The target is the chemotaxis protein CheW.

Target sequence: MTLDTANQYVEFGMGQEQYAIPIQDIHEIIRVQEITRLPHTPAFVEGVINLRGKIVPVISLRKRFGFEDIPLTKRTRIIVINRQDEKVGVLVDHVNKVVRIHDMQAPPERLGTLNGTFFEGIGKSDNGLVSVLKLEHLFEEAGS

Starting binder: SPNERVLVKIKDRLLVALKSAVEETIKEYENNPDVELTKKEVLEKVLEKGSLEALYRVLKGWMSKEDFKKMVEEVKEEVLNQ

Here is the predicted structure of the unmutated complex.
């Protein structure tokens, strides 16, 4: 029997903005460990980490969204996403908690400076509005 | 060519990460007498299909799939020849 996690999300933040990823897409959440940088890659690619003997690429969500980069802190986390056995780490400012999301609406064409295609929707948690990420477009950048 | 120099730099950094992952994995098995792995078997665990596909996904805008595969094979060879 599969637990119903369709409405359960991990809420996390970057600056004053709150985002969410479906809990079923998350493999684990870890503290920042040493990232082996890959020079001359897309700016949002931080590099790779060794996750218990597996090489996992790590991207910066701040850089992916064009936000100003900030120093790592003790609250910084890597959310390791697993989709079809592909693991990618996403660097975020902090992780809040597991939430349920209600009243999901389609994303606007633009959310601030961001293309709405980055989002599956905008919904409500018990803490207010939250933007649910659409993971397909986070890991790739169109060629120039 | 600039693309070749970029690929070499990426390869060199990936080699560092791969060597570290191989060493850490070997240490993990040192205290388990029921399991012995060759260096090749450790490398196969570190670079399993899902890891390679995820890595290519983040690099695909920067390099072709053919260049990626060539880089991975070169990294594997360098690890095995040490």
């Amino acid at each position: 029997m599969t637990l119903d996690t369709a409405n359960q999300y991990v809420e996390f933040g970057m600056g004053q903005e709150q985002y969410a990823i479906p809990i079923q897409d998350i493999h684990e959440i870890i503290r920042v460990q040493e990232i082996t940088r890959l020079p001359h890659t897309p700016a949002f690619v931080e590099g790779v980490i060794n996750l218990r003997g597996k090489i996992v690429p790590v991207i910066s969500l701040r850089k992916r969204f064009g936000f100003e980069d900030i120093p790592l802190t003790k609250r910084t986390r890597i959310i390791v996403i697993n989709r079809q056995d592909e693991k990618v780490g996403v660097l975020v400012d902090h992780v809040n908690k597991v939430v349920r999301i209600h009243d999901m609406q389609a994303p606007p064409e633009r959310l601030g400076t961001l293309n709405g295609t980055f989002f599956e929707g905008i919904g409500k948690s018990d803490n207010g509005l939250v933007s649910v990420l659409k993971l397909e477009h986070l890991f790739e950048e169109a060629g120039s | 060519s600039p693309n070749e120099r970029v690929l070499v730099k990426i390869k060199d950094r990936l080699l560092v990460a791969l060597k570290s992952a191989v060493e850490e994995t070997i240490k993990e098995y040192e205290n388990n007498p029921d399991v012995e792995l060759t260096k090749k078997e450790v490398l196969e665990k570190v670079l399993e299909k899902g890891s390679l596909e995820a890595l290519y996904r983040v690099l695909k805008g920067w390099m072709s799939k053919e260049d990626f595969k060539k880089m991975v094979e070169e990294v594997k060879e360098e690890v095995l020849n040490q």

All structures and outcomes here are computed predictions, and none has been confirmed by experiment.

What does L18F/A21W, a pair of edits in the binder's first helix, do to the starting design?

Result: It scores below the start, which remains the best design so far. Originally, binder L18 grazes target I55 and binder A21 rests against target N50. With the two aromatic side chains, the binder can no longer be placed reliably. The rings may be too bulky here, though neither edit can be blamed individually.

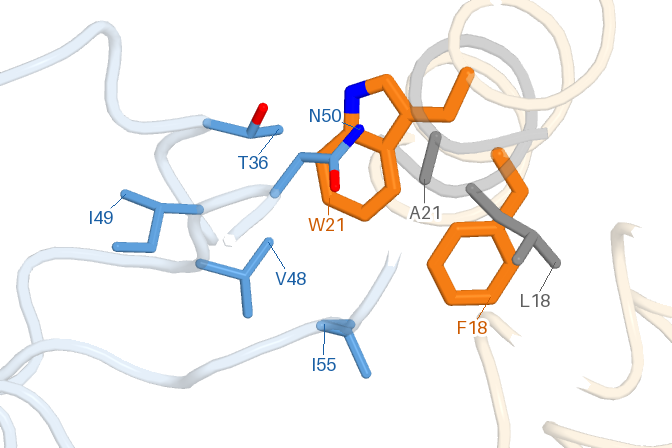
L18F and A21W near target T36, V48, N50 and I55, with old side chains gray, new ones orange and target residues blue. In every panel, a dashed line is a polar contact in that particular model; only those that persist from model to model count as bonds in the text.

How does A17Y/L55H, in the first and third helices, fare?

Result: It brings a large predicted loss and is dropped. Binder A17 lies against target T36, while binder L55 lightly contacts target L38, V48 and P57. The variant has no dependable binding position. Tyrosine could crowd the alanine's site, and polar histidine could be a poor match for the leucine's greasy surroundings.

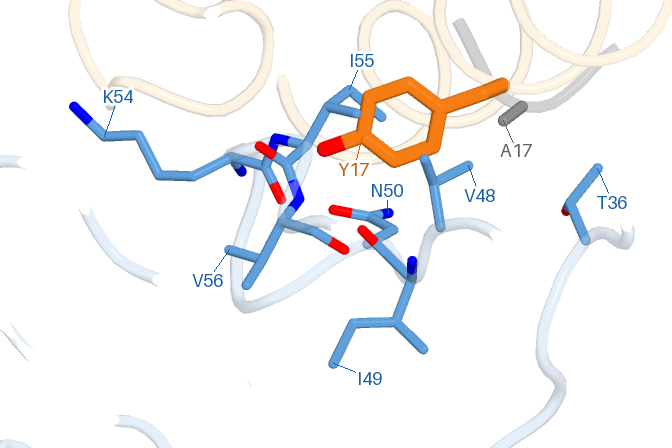
A17Y laid onto the earlier design's pose, near target T36, V48, N50 and I55.

What happens with V46D in the second helix?

Result: The calculation strongly disfavors it, so valine stays. Binder V46 makes a hydrophobic contact with target I55, and with aspartate there is no convincing complex. A likely reason is the cost of drawing a charged group out of water and setting it against a nonpolar side chain.

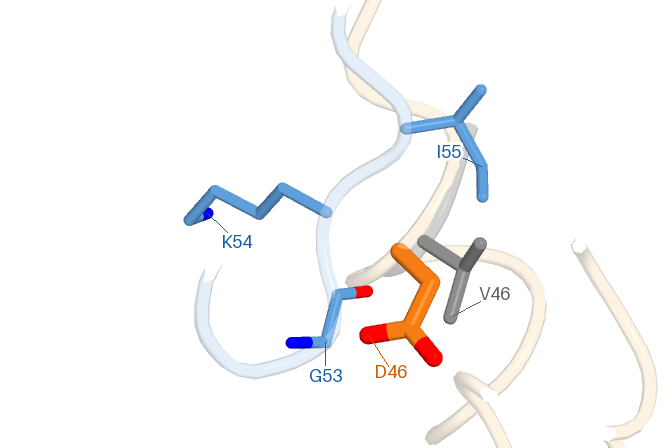
V46D beside target G53, K54 and I55.

What about reversing a charge in the third helix with E53R?

Result: This is predicted to boost binding greatly, and it becomes the best design so far. Binder E53 sits close to target E86, putting two negative charges together. R53 instead forms a salt bridge with that glutamate and a hydrogen bond to the backbone of target Q84. Turning repulsion into attraction probably explains the gain. Elsewhere, the backbone of binder K45 gains a hydrogen bond to target K54, while binder K9 loses its own to target H40.

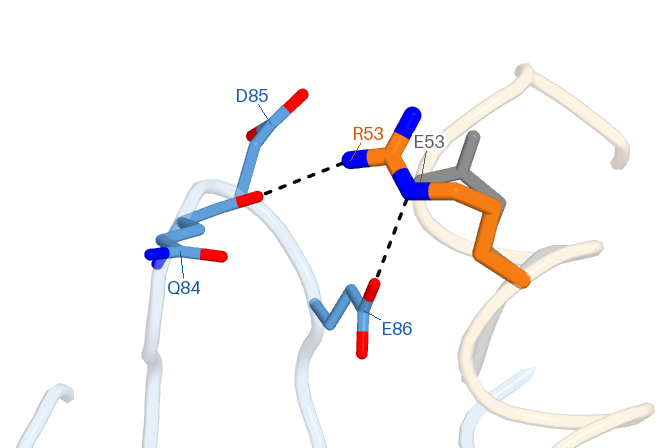
E53R with target Q84, D85 and E86.

With R53 in place, how does K9I in the first helix compare?

Result: It gives a large predicted gain and is carried forward. Binder K9 by now only leans on target H40, whereas I9 meets both P39 and H40. The neighbors adjust too: binder I10 trades target T41 for L38 and P39, and binder L14 reaches target L38, although binder V46 loses touch with target I55. A branched hydrocarbon side chain seems to help the helix settle against the nonpolar part of this target loop.

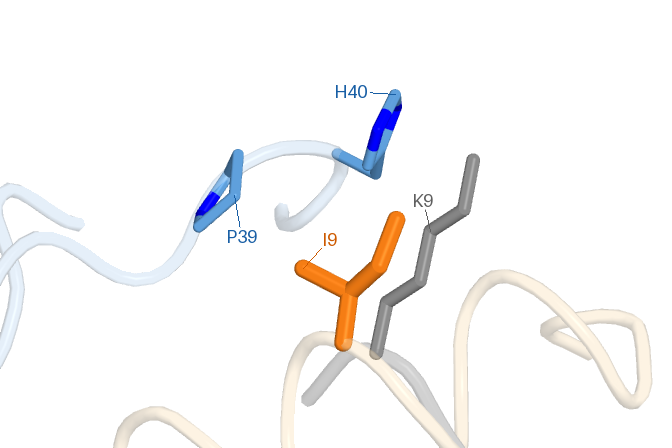
K9I next to target P39 and H40.

Does L55Y, in the third helix, change the picture?

Result: It scores far below the best design so far and is discarded. Binder L55 only brushes target L38, V48 and P57, yet tyrosine leaves the binder's placement uncertain. Such light contacts hardly explain the loss. Leucine may fill a space between the binder's helices and the target that cannot take a larger ring with a polar tip.

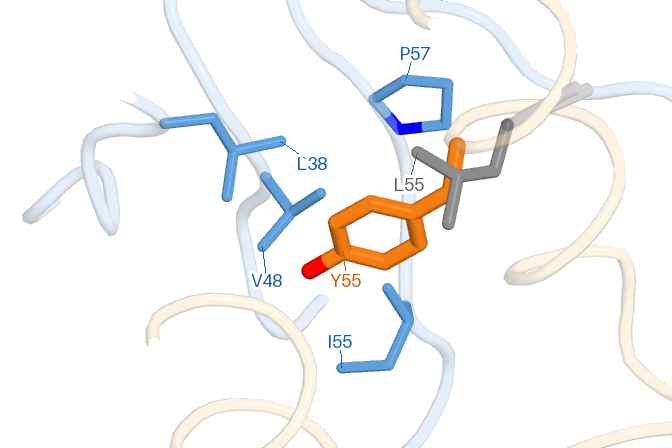
L55Y laid onto the earlier design's pose, with target L38, V48, I55 and P57.

What comes of L15I/E48D, in the first helix and the loop before the third?

Result: The calculation favors the pair, and both edits are kept. Binder position 15 has no consistent target contact with either side chain. Binder E48, which at this stage simply touches target K54, gives way to an aspartate that forms a salt bridge with it. Binder V46 also regains its contact with target I55 and adds a hydrogen bond between their backbones. The shorter acid may draw this segment toward the target strand, but an indirect contribution from I15 cannot be excluded.

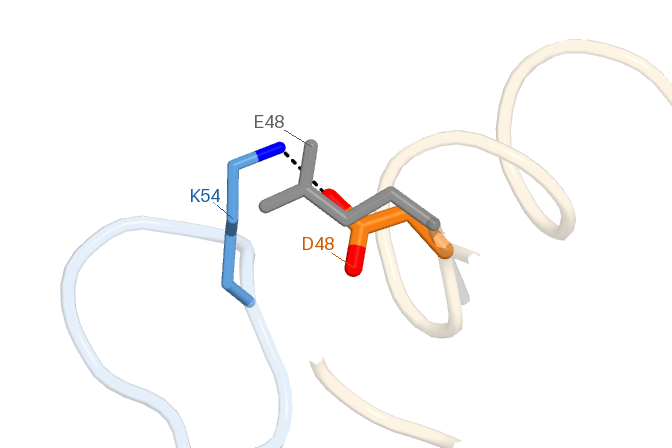
E48D facing target K54.

How does the design respond to K60N/W62Y, in the loop after the third helix?

Result: The pair is predicted to impair binding severely and is not kept. Binder K60 has a salt bridge with target E140, which neutral N60 scarcely reaches. Binder Y62 still covers target H40, T41 and P42, but lacks the tryptophan's hydrogen bond to the H40 backbone. Binder I10 also slips from target L38 and P39 back to T41. Either missing polar link could contribute to the loss.

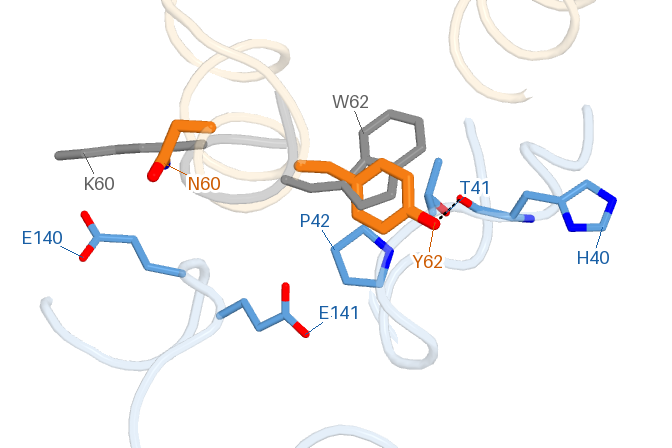
K60N and W62Y with target H40, T41, P42 and E140.

What is the effect of L18A in the first helix?

Result: The calculation finds little difference, and L18 is retained. The binder's leucine rests on target I55, while alanine only skims it. That contact appears dispensable, perhaps because other binder residues also cover this isoleucine.

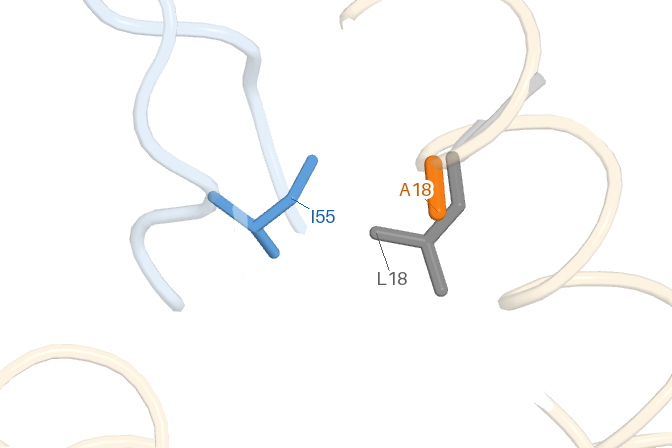
L18A beside target I55.

Where does R13N/W62I, in the first helix and the loop after the third, land?

Result: It scores below the best design so far and is set aside. Binder N13 preserves the arginine's hydrogen bond to the backbone of target R37 and its contact with target P39. Binder I62 still meets target T41 and P42, but loses both the packing and the hydrogen bond at target H40. This suggests the missing tryptophan matters, although the edits are not tested separately.

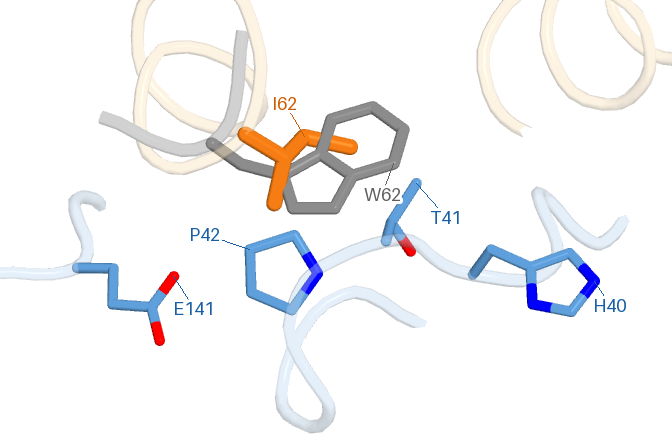
W62I near target H40, T41 and P42.

What does A54R do in the third helix?

Result: It is predicted to diminish binding sharply, so alanine stays. Binder A54 nestles against target P57 and E86, and the arginine variant yields no trustworthy arrangement. Despite the nearby acid, a long, charged side chain probably fits poorly among target P57, V88 and F139, all of them nonpolar.

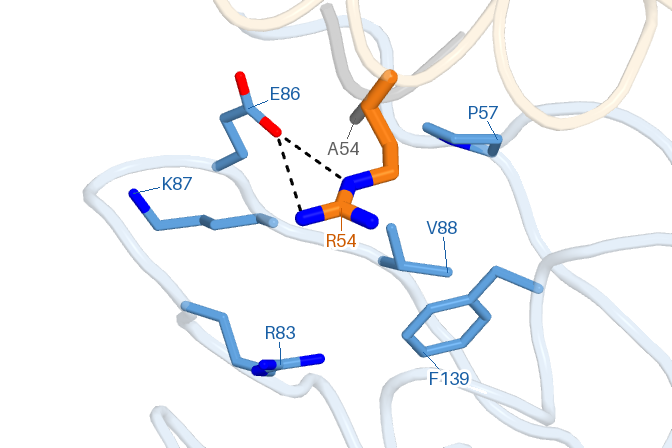
A54R among target P57, E86, V88 and F139.

How about S51V, near the start of the third helix?

Result: It is a predicted loss, and serine is retained. Binder S51 makes a hydrogen bond to the backbone of target I55. Valine touches target K54 and I55 but has no hydroxyl to offer, and binder V46 also loses its backbone bond and packing with target I55. The serine seems to hold this region against the strand in a way that hydrophobic contact does not replace.

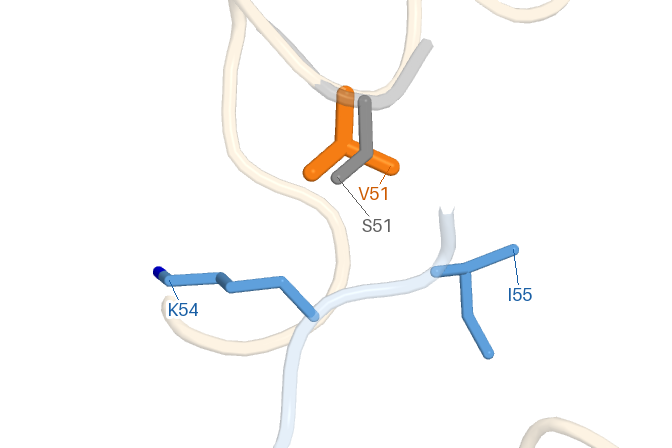
S51V with target K54 and I55.

What follows from A17L/T25N, both in the first helix?

Result: The calculation disfavors the pair, which is dropped. Where binder A17 meets target T36, leucine reaches toward target V48 and I55. Binder position 25 grazes target G53 either way. Meanwhile, binder I10, L14 and A21 lose their respective contacts with target P39, V48 and N50. The larger side chain at 17 may nudge the helix out of position, though N25 could play a part.

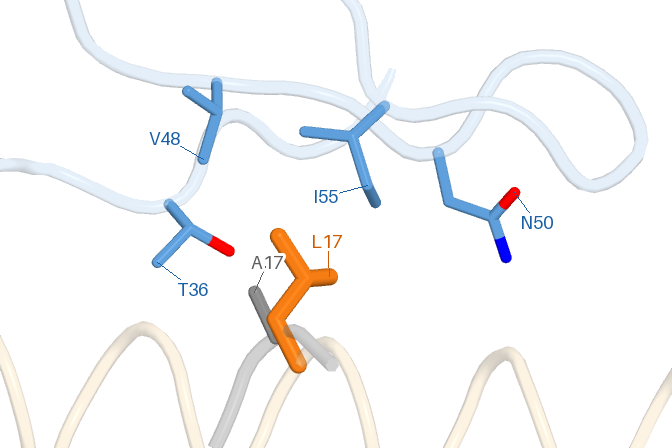
A17L near target T36, V48, N50 and I55.

Does G50H, at the beginning of the third helix, make a difference?

Result: It scores about level with the best design so far, so glycine stays. Binder G50 lies at the fringe of target D85 and E86, and histidine makes fuller contact with D85. Extra contact with this polar loop apparently adds little.

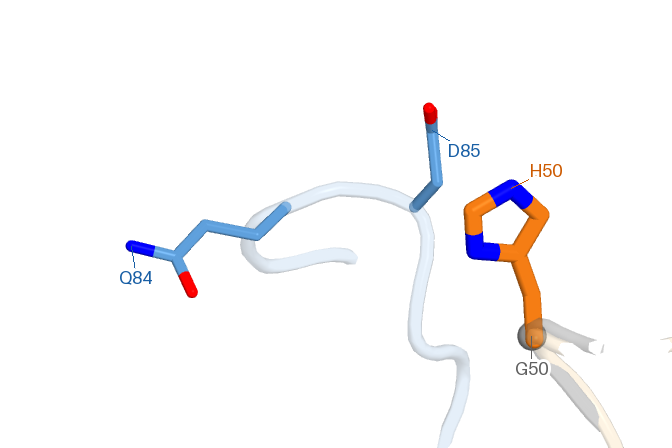
G50H beside target Q84 and D85.

How does K60R fare in the loop after the third helix?

Result: Predicted binding is essentially unchanged, and lysine is kept. Binder R60 maintains the salt bridge with target E140 and adds some packing against it. Either positive side chain seems able to do the job.

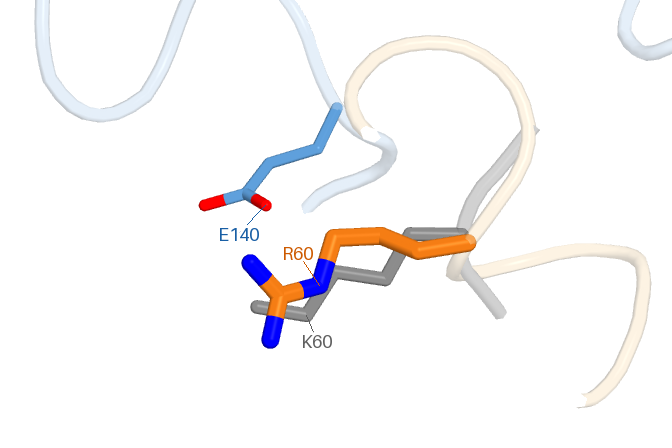
K60R facing target E140.

What happens with E24K/L55S, in the first and third helices?

Result: The pair is strongly disfavored by the calculation and is discarded. Binder E24 has a hydrogen bond to target N50, whereas K24 forms a salt bridge with target E34. Binder S55 keeps only a faint contact with target P57. The first helix also shifts its contacts, with binder V6, I9 and I10 losing target H40, P39 and L38, respectively. The new charge may pull the helix aside, or serine may remove hydrophobic support, and this trial cannot tell which.

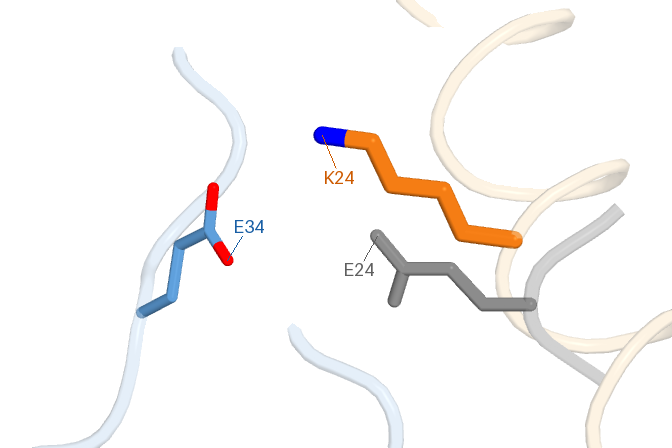
E24K with target E34, the old binder laid onto the new pose.

What does the calculation make of R57V in the third helix?

Result: It is roughly a tie, and arginine stays. Binder R57 forms a salt bridge with target E86 and lies against target F139, and valine keeps only the F139 contact. The bridge may be expendable because binder R53 already pairs with the same glutamate.

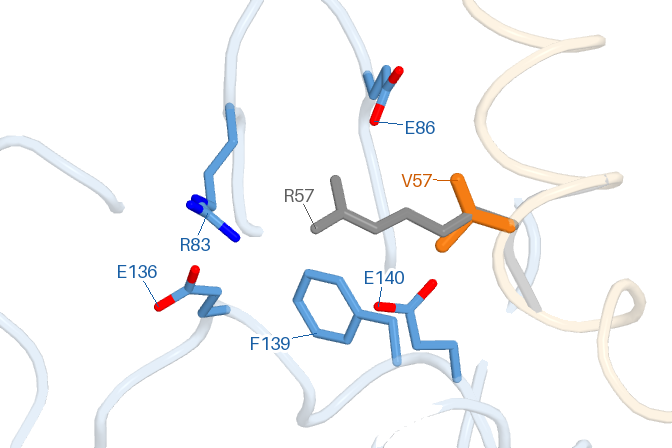
R57V near target E86, F139 and E140.

How does V46A/A54M, in the second and third helices, compare?

Result: There is no clear predicted gain or loss, so neither edit is adopted. Binder A46 keeps the backbone hydrogen bond with target I55 but gives up the valine's packing. Binder M54 retains target P57 and E86 and extends to V88 and F139. The edits could each be neutral or could cancel out. Since methionine is accommodated, arginine's trouble at 54 probably involves charge more than length alone.

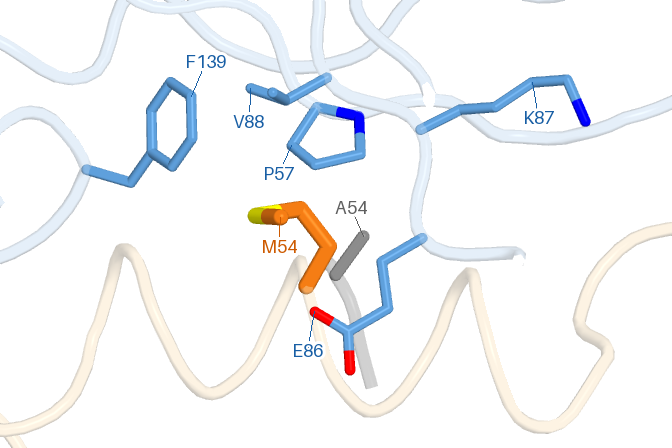
A54M among target P57, E86, V88 and F139.

The best design overall carries K9I/L15I/E48D/E53R. It scores far above the start, and its interface is predicted with confidence.

Final sequence: SPNERVLVIIKDRLIVALKSAVEETIKEYENNPDVELTKKEVLEKVLDKGSLRALYRVLKGWMSKEDFKKMVEEVKEEVLNQ

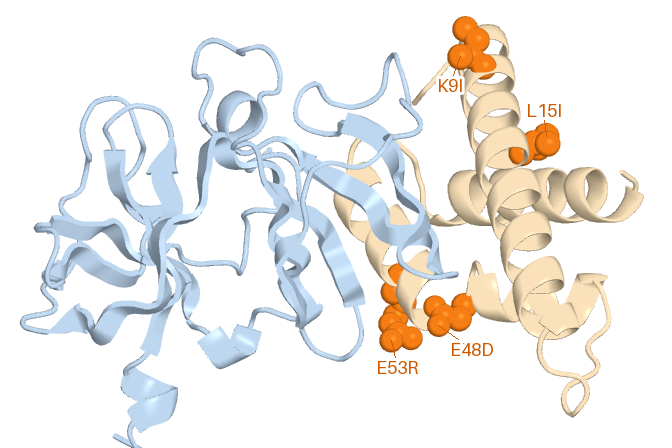
The whole final complex, with the target pale blue, the binder pale orange and the side chains changed by K9I/L15I/E48D/E53R as orange spheres.

For CheW, the predictions favor a hydrophobic binder face bordered by matching charges. The clearest preferences are a positive side chain at binder position 53, opposite target E86, and a nonpolar one at 9, beside target P39. Binder I10, L14 and V58 extend the nonpolar face across target L38, V48 and P57. Aspartate at binder position 48, tested only together with I15, suits target K54, and either lysine or arginine at 60 suits target E140.

The predictions also favor keeping hydrogen bonds to the target's backbone. Binder S51 and the backbone of V46 hold the target strand at I55, while binder W62 holds the target loop at H40, though its replacements are tested only in pairs. Binder positions 18, 50 and 57 each tolerate a substitution without benefit.

In the binder, the things to avoid are an acid at 46 or 53, arginine at 54, valine at 51 and tyrosine at 55, where every variant lacking leucine fares far worse. Paired edits also caution against bulk at 17 and 21 and a reversed charge at 24. Added contact alone is not enough in these predictions: a side chain needs to match the chemistry opposite it and let the binder stay seated along the target's strand and loop.